The starting design was an antibody Fv modelled against phosphoribosyl-AMP cyclohydrolase from Methanothrix thermoacetophila, with its loops gathered around one target helix. None of these binders was made or assayed, so all structures and binding effects are predictions.

Target: MMSMVEIPEGKLIPAIAQDWKTGEVLMLAYINSIALSKTLETGVAHYWSRSRGKLWRKGESSGNEQIVKEILVDCDEDAILLKVEQKGGACHTGYRSCFYRTLDGRIVGKRIFDPDEVYKR

Starting design: VH: QVQLVQSGAEVKKPGASVKVSCKASGYSLDFSYIHWVRQAPGQGLEWMGRIFPDDNEIKYAPRLQDRVTMTRDTSTSTVYMELSSLRSEDTAVYYCARQYFSDSPSERYGMYWGQGTTVTVSS VL: DVVMTQSPLSLPVTLGQPASISCKSSQSVVNVLGDNLLNWFQQRPGQSPRRLIYKGSNRASGVPDRFSGSGSGTDFTLKISRVEAEDVGVYYCMQMLQTPSTFGQGTRLEIK

Folding the sequences together gives this model.
């Protein structure tokens, strides 16, 4: 078996989630070796929250999990691409993709759920 | 050395409940599944479920899901397994086992078992 | 549920001779990266289990090199190249791909 690409101890690298069927880029987040290991063992995407300083399972609150179908690594081995089956929407704002607006702020994505209904306080 | 210390043996009557604890000694429960596995006398191993204490993600074996509850106390690095409506066939040794997700390659796939807790269900 | 079937269930072995234990799963236990999520455990008399092999073929830390795992997909083998007295016990395979995780019935290794 070929050696798996490993994330150095204590390091974060970018992780891109892409819809495994449509090719839509869904989000960018960060991953360390712990999050990657848990992703590999469970088949569900896990990330490292830079703002909270902790591991999180995508969809742990909303149920909008990402079932991992394939994992690719970039040529420099310092970023990964997760091809996922995205349940619902990837974005907490209610959009399928977190890339739902242009740089000048125009909405181009389609809102697919009401975040106030999903993330009730 | 990583150690899991379980609560002591219990004798219960049919219909009662039992709650077994599993405490990490010398480390936190961060980044670990804690599995519960039981073994009836002279029998093989049966997986009961697992908990990831960090986010309280829990999966139960379908055969037991109506009777088993797994909980955590992060302040004491302890997880609990409670089995209700006990029957004589629940007589077994109950083990917790830690599956660790380390960022260190040498420790990433560690798996360590508690000493076991004997639960006897008799009338 | 994924059914794990071990053979033989009883394995008497002469000291110093090899031993081989088969484990077959009713479904593939391979994840999206091609890892076999298959473990082998040893349970000595009166003790808790300990893991010998993870991911089908990787020896766990502290496990003697006379233990080896092989196989892929649905067919797995644990081998002991030269059985020692301390190897007496019951050996279990376990898949961890599908929930519920499931064990084989166990193989009792005895010195004859």
């Amino acid at each position: 078996m070929m050696s798996m690409v490993e994330i150095p101890e204590g390091k974060l690298i970018p992780a891109i989630a892409q819809d495994w069927k449509t090719g839509e880029v869904l989000m960018l987040a960060y991953i360390n070796s712990i999050a990657l290991s848990k992703t590999l063992e469970t088949g569900v995407a896990h990330y490292w929250s830079r703002s909270r300083g902790k591991l999180w399972r995508k969809g742990e609150s909303s149920g909008n999990e990402q079932i991992v179908k394939e994992i690719l690594v970039d040529c420099d081995e310092d970023a990964i691409l997760l091809k996922v089956e995205q349940k619902g929407g990837a974005c907490h704002t209610g959009y399928r993709s977190c890339f739902y607006r242009t740089l000048d702020g125009r909405i181009v994505g389609k809102r697919i759920f009401d975040p106030d209904e999903v993330y009730k306080r | 050395q990583v150690q899991l210390v379980q609560s002591g043996a219990e004798v219960k009557k049919p219909g009662a409940s039992v709650k077994v604890s599993c405490k990490a000694s010398g480390y936190s429960l961060d980044f670990s599944y804690i599995h519960w596995v039981r073994q009836a006398p002279g029998q093989g191993l049966e997986w009961m479920g697992r908990i990831f204490p960090d986010d309280n993600e829990i999966k139960y074996a379908p055969r037991l899901q109506d009777r088993v509850t797994m909980t955590r106390d992060t302040s004491t690095s302890t997880v609990y397994m409670e089995l209700s409506s006990l029957r004589s066939e629940d007589t077994a040794v109950y083990y917790c086992a830690r599956q660790y997700f380390s960022d260190s390659p040498s420790e990433r796939y560690g798996m360590y078992w508690g000493q076991g807790t004997t639960v006897t269900v008799s009338s | 549920d994924v059914v794990m079937t071990q053979s033989p269930l009883s394995l008497p072995v002469t000291l110093g001779q090899p031993a081989s234990i088969s484990c077959k799963s009713s479904q593939s236990v391979v994840n999206v990266l091609g890892d076999n999520l298959l473990n082998w455990f040893q349970q000595r008399p009166g003790q808790s289990p300990r893991r010998l092999i993870y991911k089908g073929s990787n020896r766990a830390s502290g496990v003697p090199d006379r233990f080896s795992g092989s196989g892929s997909g649905t067919d797995f083998t644990l081998k002991i190249s030269r059985v020692e007295a301390e190897d007496v016990g019951v050996y279990y395979c376990m898949q961890m791909l599908q929930t519920p995780s499931t064990f084989g019935q166990g193989t009792r290794l005895e010195i004859k």

Numbering runs sequentially along each chain rather than following an antibody scheme. Binder residues are marked VH or VL, and unmarked residues belong to the target.

VH Y33, VH F52 and VH F101 surrounded K38 on the helix, while VH Q99 hydrogen-bonded to E41. VH D103 and VH R108 reached the loop carrying E6 and E9, and VH D55 paired with R57. The first VL CDR lay against L40 and a neighbouring strand.

## Step 1: VH Q99Y

VH Q99Y was predicted to bind more weakly and was dropped. The CDR-H3 glutamine had hydrogen-bonded to E41, whereas the tyrosine could not be placed reliably. A rigid ring may fit poorly where a flexible polar chain reached the carboxylate.

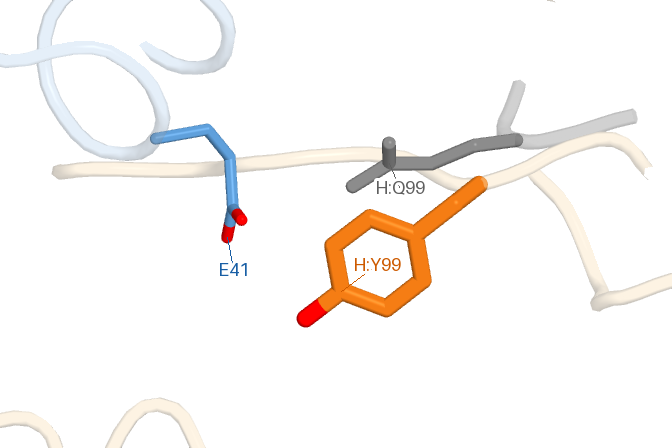
VH Q99Y overlaid on the earlier pose near E41, with the old side chain gray, the new one orange and the target blue. These views use one predicted model apiece and draw its polar contacts as dashes; a bond that most other predictions lack is treated as absent in the text.

## Step 2: VH F52T + VL K55I

With VH F52T + VL K55I, predicted binding was far weaker. VH F52 in CDR-H2 had rested against K38 and L55, while VL K55 in CDR-L2 had no lasting contact. The variant's pose was uncertain. Lost aromatic packing is the likelier cause, although the substitutions were not separated.

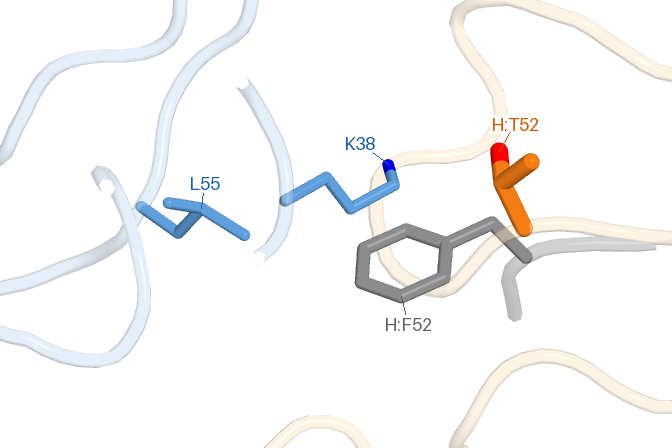
VH F52T overlaid on the earlier pose, with K38 and L55.

## Step 3: VL D35V

VL D35V was predicted to bind more tightly and became the working design. The CDR-L1 aspartate had only grazed M4, but valine settled against L40, plausibly giving that leucine a nonpolar partner in place of a charge that is costly to desolvate. Elsewhere, VL L33 gained V68 and E70 and VH P105 gained E9, while VH Y33 lost T42 and VL V32 lost V68.

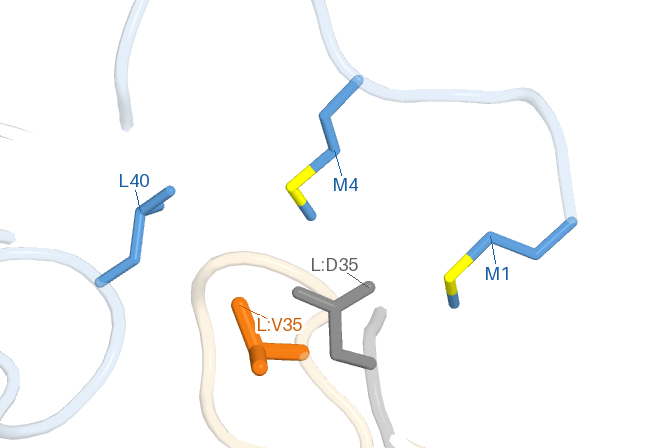
VL D35V with M1, M4 and L40.

## Step 4: VH S104H

VH S104H left predicted binding about the same and was not kept. The CDR-H3 serine had brushed E9, and histidine lay against it more fully. Extra contact with this loop glutamate apparently offered little.

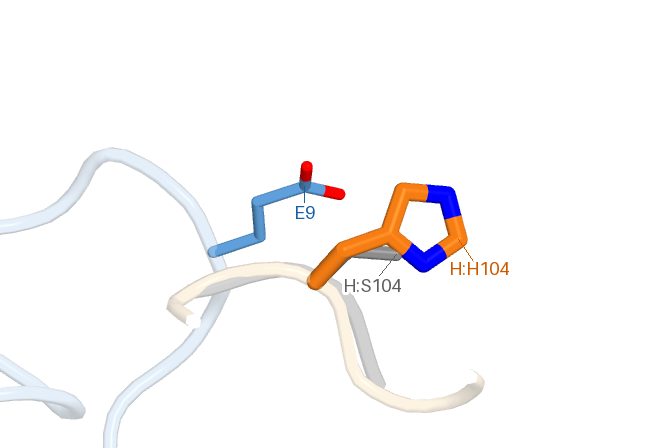
VH S104H beside E9.

## Step 5: VH D103E + VH Y109F

The CDR-H3 pair VH D103E + VH Y109F made no appreciable difference to predicted binding, so the working design stood. Glutamate preserved the contacts with E9 and I34 and the hydrogen bond to the G10 backbone. It lost the bond to S33, but also the close approach of its charge to E9. Phenylalanine gave up the tyrosine's packing and hydrogen bond with S37, and VH P105 left E9. Reduced repulsion may have offset these losses.

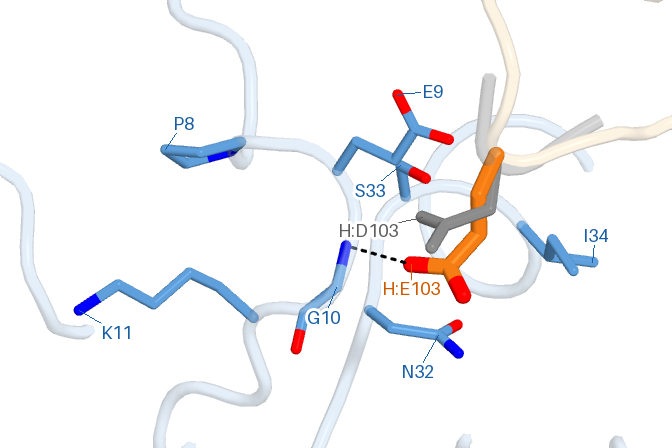
VH D103E with E9, G10, S33 and I34.

## Step 6: VH S102E

The VH S102E variant was predicted to bind more weakly. This CDR-H3 serine had skimmed S33 and I34. Glutamate packed against I34 but brought negative charge near E9, and neighbouring VH D103 lost its contact with E9 and its bond to the G10 backbone. Repulsion may have shifted this stretch of the loop.

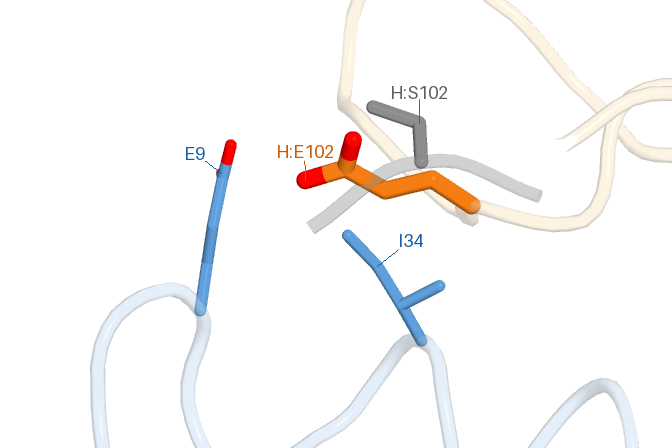
VH S102E with E9 and I34.

## Step 7: VH D103F + VL L37R

Combining VH D103F + VL L37R weakened predicted binding sharply. VH D103 had hydrogen-bonded to G10 and S33, and VL L37 in CDR-L1 had leaned on E41. Neither replacement could be positioned with confidence. A phenylalanine side chain cannot make hydrogen bonds, but the arginine may share the blame.

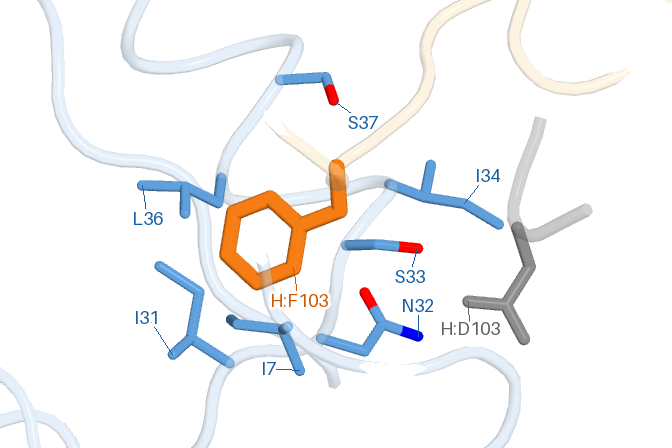
VH D103F overlaid on the earlier pose, with I7, S33, I34 and S37.

## Step 8: VH F101N

VH F101N was predicted to bind far more weakly. The CDR-H3 ring had spanned S37, K38 and E41, and the model found no dependable placement for asparagine. Lysine and glutamate have nonpolar stems beneath their charged tips, which a broad ring probably covers much better than a small amide.

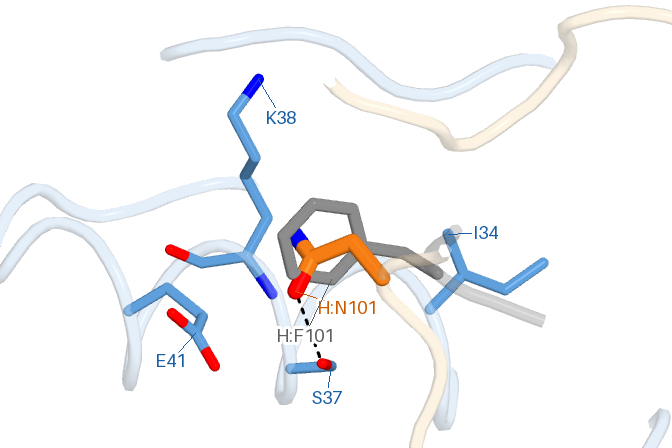
VH F101N with I34, S37, K38 and E41.

## Step 9: VL L33Y

Weaker binding was predicted for VL L33Y. The CDR-L1 leucine had nestled among L40, V68, E70 and I71. Tyrosine exchanged E70 for G43 and added a hydrogen bond to the V68 backbone, but VL V35 lost L40 and VL L37 lost E41. Accommodating the larger ring seems to have cost its neighbours more than the new bond returned.

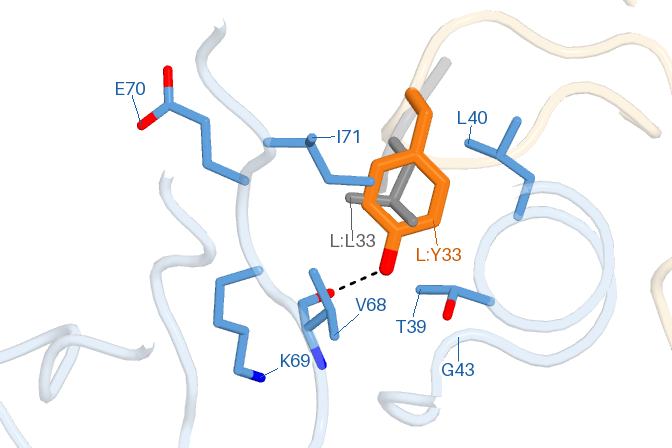
VL L33Y with L40, G43, V68, E70 and I71.

## Step 10: VH F31N + VL S57G

With VH F31N + VL S57G, the Fv was predicted to bind more tightly, and both substitutions were carried forward. VH F31 in CDR-H1 had touched I34, W48 and L55, while asparagine retained only I34. VL position 57, in CDR-L2, made no stable contact before or after. The contacts do not explain the gain, and neither substitution can be credited alone.

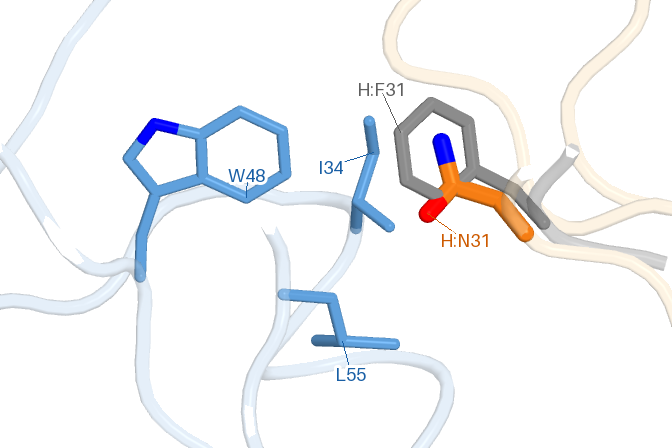
VH F31N with I34, W48 and L55.

## Step 11: VH D103R + VL L37R

VH D103R + VL L37R was predicted to bind much more weakly. No trustworthy arrangement replaced the aspartate's bonds to G10 and S33 or the leucine's packing against E41. Arginines near E9 and E41 look complementary, but their length may not suit these sites. Since VL L37R was also present in step 7, it could account for both losses.

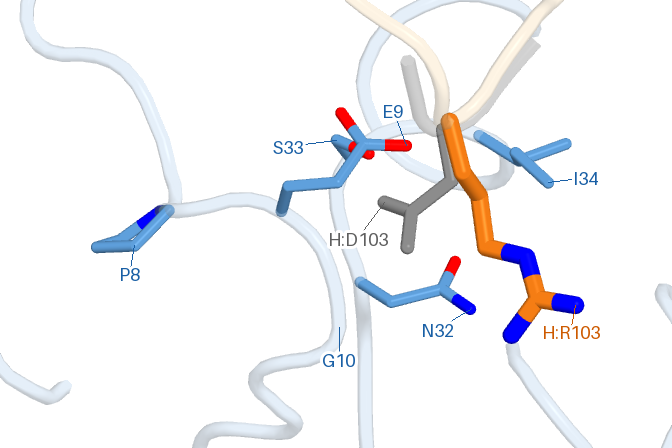
VH D103R with E9, G10, S33 and I34.

## Step 12: VH Q99R

VH Q99R tightened predicted binding and joined the working design. The hydrogen bond to E41 became a salt bridge. Unlike the tyrosine of step 1, arginine keeps a flexible chain and adds an opposite charge, which probably explains their different results.

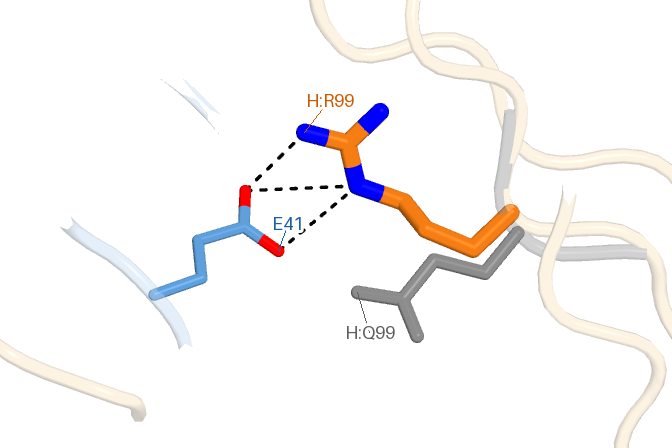
VH Q99R beside E41.

## Step 13: VH R99T + VH F101K

Predicted binding fell steeply with VH R99T + VH F101K. The pair removed both the salt bridge to E41 and the ring covering S37, K38 and E41, leaving the pose unresolved. Threonine is probably too short to reach E41, and lysine seemingly could not make up for the losses.

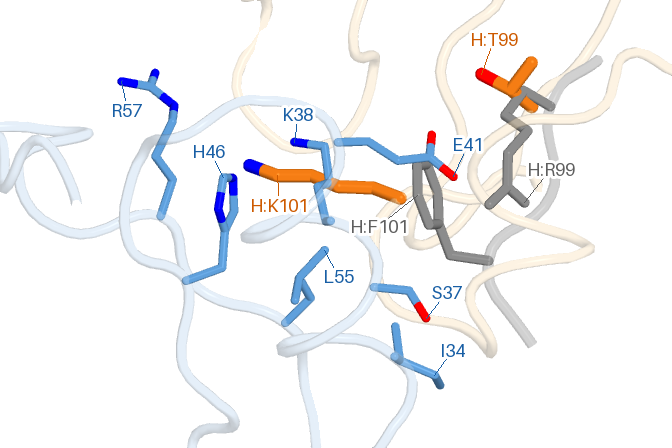
VH R99T + VH F101K overlaid on the earlier pose, with S37, K38 and E41.

## Step 14: VH E57R + VH S104Y

The variant carrying VH E57R + VH S104Y was predicted to bind far more weakly. VH E57 in CDR-H2 had lain against target R57, and VH S104 had only grazed E9. The new contacts could not be assigned reliably. Positive charge near target R57 and K38 is a plausible problem, though the bulky tyrosine cannot be excluded.

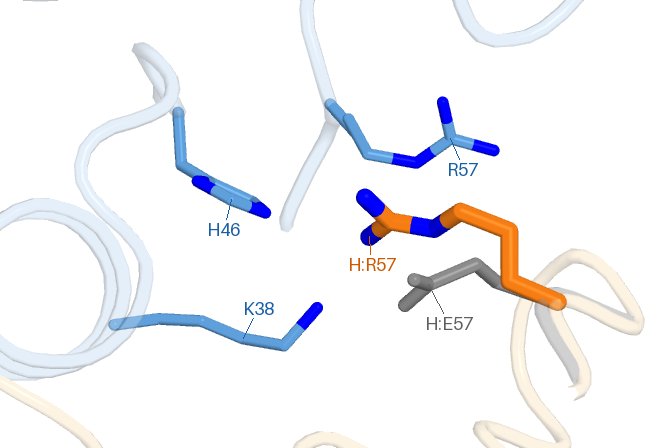
VH E57R overlaid on the earlier pose, with target K38, H46 and R57.

## Step 15: VH Y33N

VH Y33N gave much weaker predicted binding. In the working design, this CDR-H1 tyrosine lay against K38 and was again touching T42. Asparagine had no well-defined placement, and it probably lacks the reach and surface to cover both helical turns.

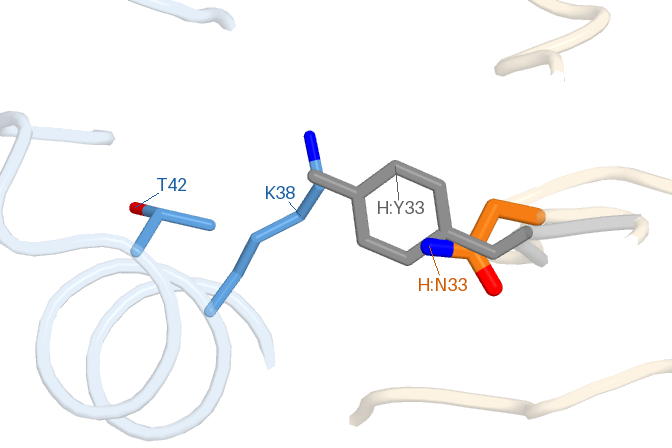
VH Y33N overlaid on the earlier pose, with K38 and T42.

## Step 16: VH S104D

Predicted binding was essentially unchanged by VH S104D, and serine stayed. A glancing contact with E9 became a close approach of like charges, without an evident penalty. Together with the histidine result, this suggests a tolerant position, perhaps because water screens the charges there.

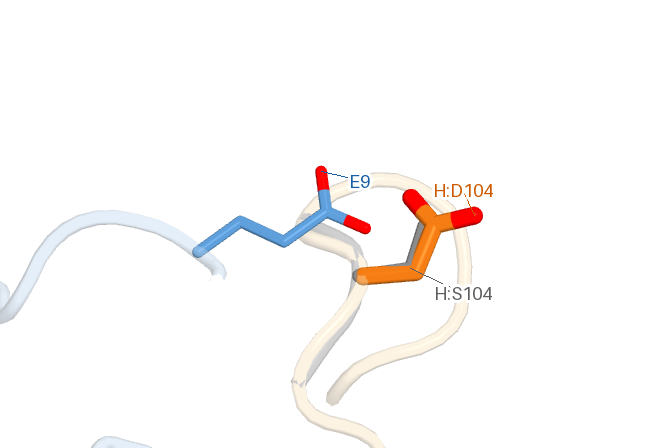
VH S104D beside E9.

## Step 17: VH Y33D

VH Y33D was predicted to bind far more weakly and was set aside. The ring against K38 and T42 was gone, and no convincing pose emerged. Aspartate could in principle pair with K38, but both small replacements fared badly, which points to packing as the tyrosine's main contribution.

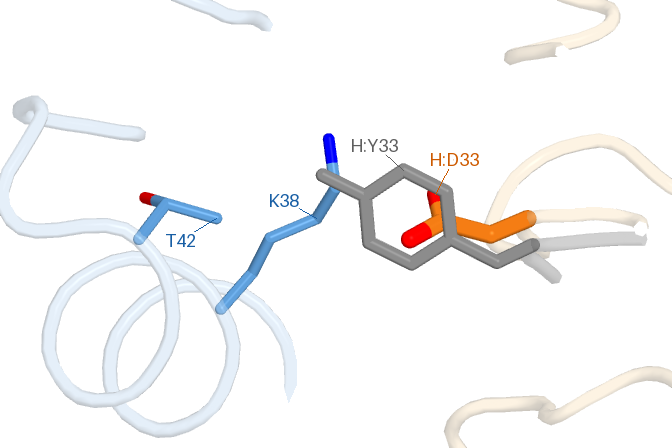
VH Y33D overlaid on the earlier pose, with K38 and T42.

## The resulting design and what the target favors

The best design was the one from step 12, carrying VH F31N + VH Q99R + VL D35V + VL S57G. It was predicted to bind far more tightly than the start, with moderate confidence in the modelled interface.

Final design: VH: QVQLVQSGAEVKKPGASVKVSCKASGYSLDNSYIHWVRQAPGQGLEWMGRIFPDDNEIKYAPRLQDRVTMTRDTSTSTVYMELSSLRSEDTAVYYCARRYFSDSPSERYGMYWGQGTTVTVSS VL: DVVMTQSPLSLPVTLGQPASISCKSSQSVVNVLGVNLLNWFQQRPGQSPRRLIYKGGNRASGVPDRFSGSGSGTDFTLKISRVEAEDVGVYYCMQMLQTPSTFGQGTRLEIK

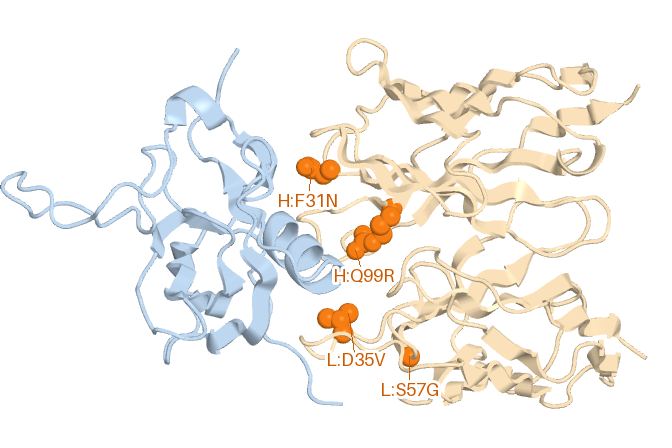
The final complex, with the target pale blue, the binder pale orange and side chains that differ from the start as orange spheres.

The predictions favor aromatic cover over the target helix, from VH Y33, VH F101 and probably VH F52, together with arginine at VH 99 to pair with E41. Around L40 they favor compact nonpolar side chains, namely valine at VL 35 and leucine at VL 33. VH N31 and VL G57 are supported only as a pair. At VH 103, either acidic residue can keep the bond to the G10 backbone, while VH 104 accepts serine, histidine or aspartate.

They disfavor small polar replacements for the helix-covering rings, tyrosine at VH 99 or VL 33, and glutamate at VH 102. Arginine at VL 37, VH 57 or VH 103 is suspect, although each appeared only alongside another substitution. A nearby opposite charge on the target is not enough to justify a substitution: the added charge that helped here built on an existing hydrogen bond and left the surrounding packing intact.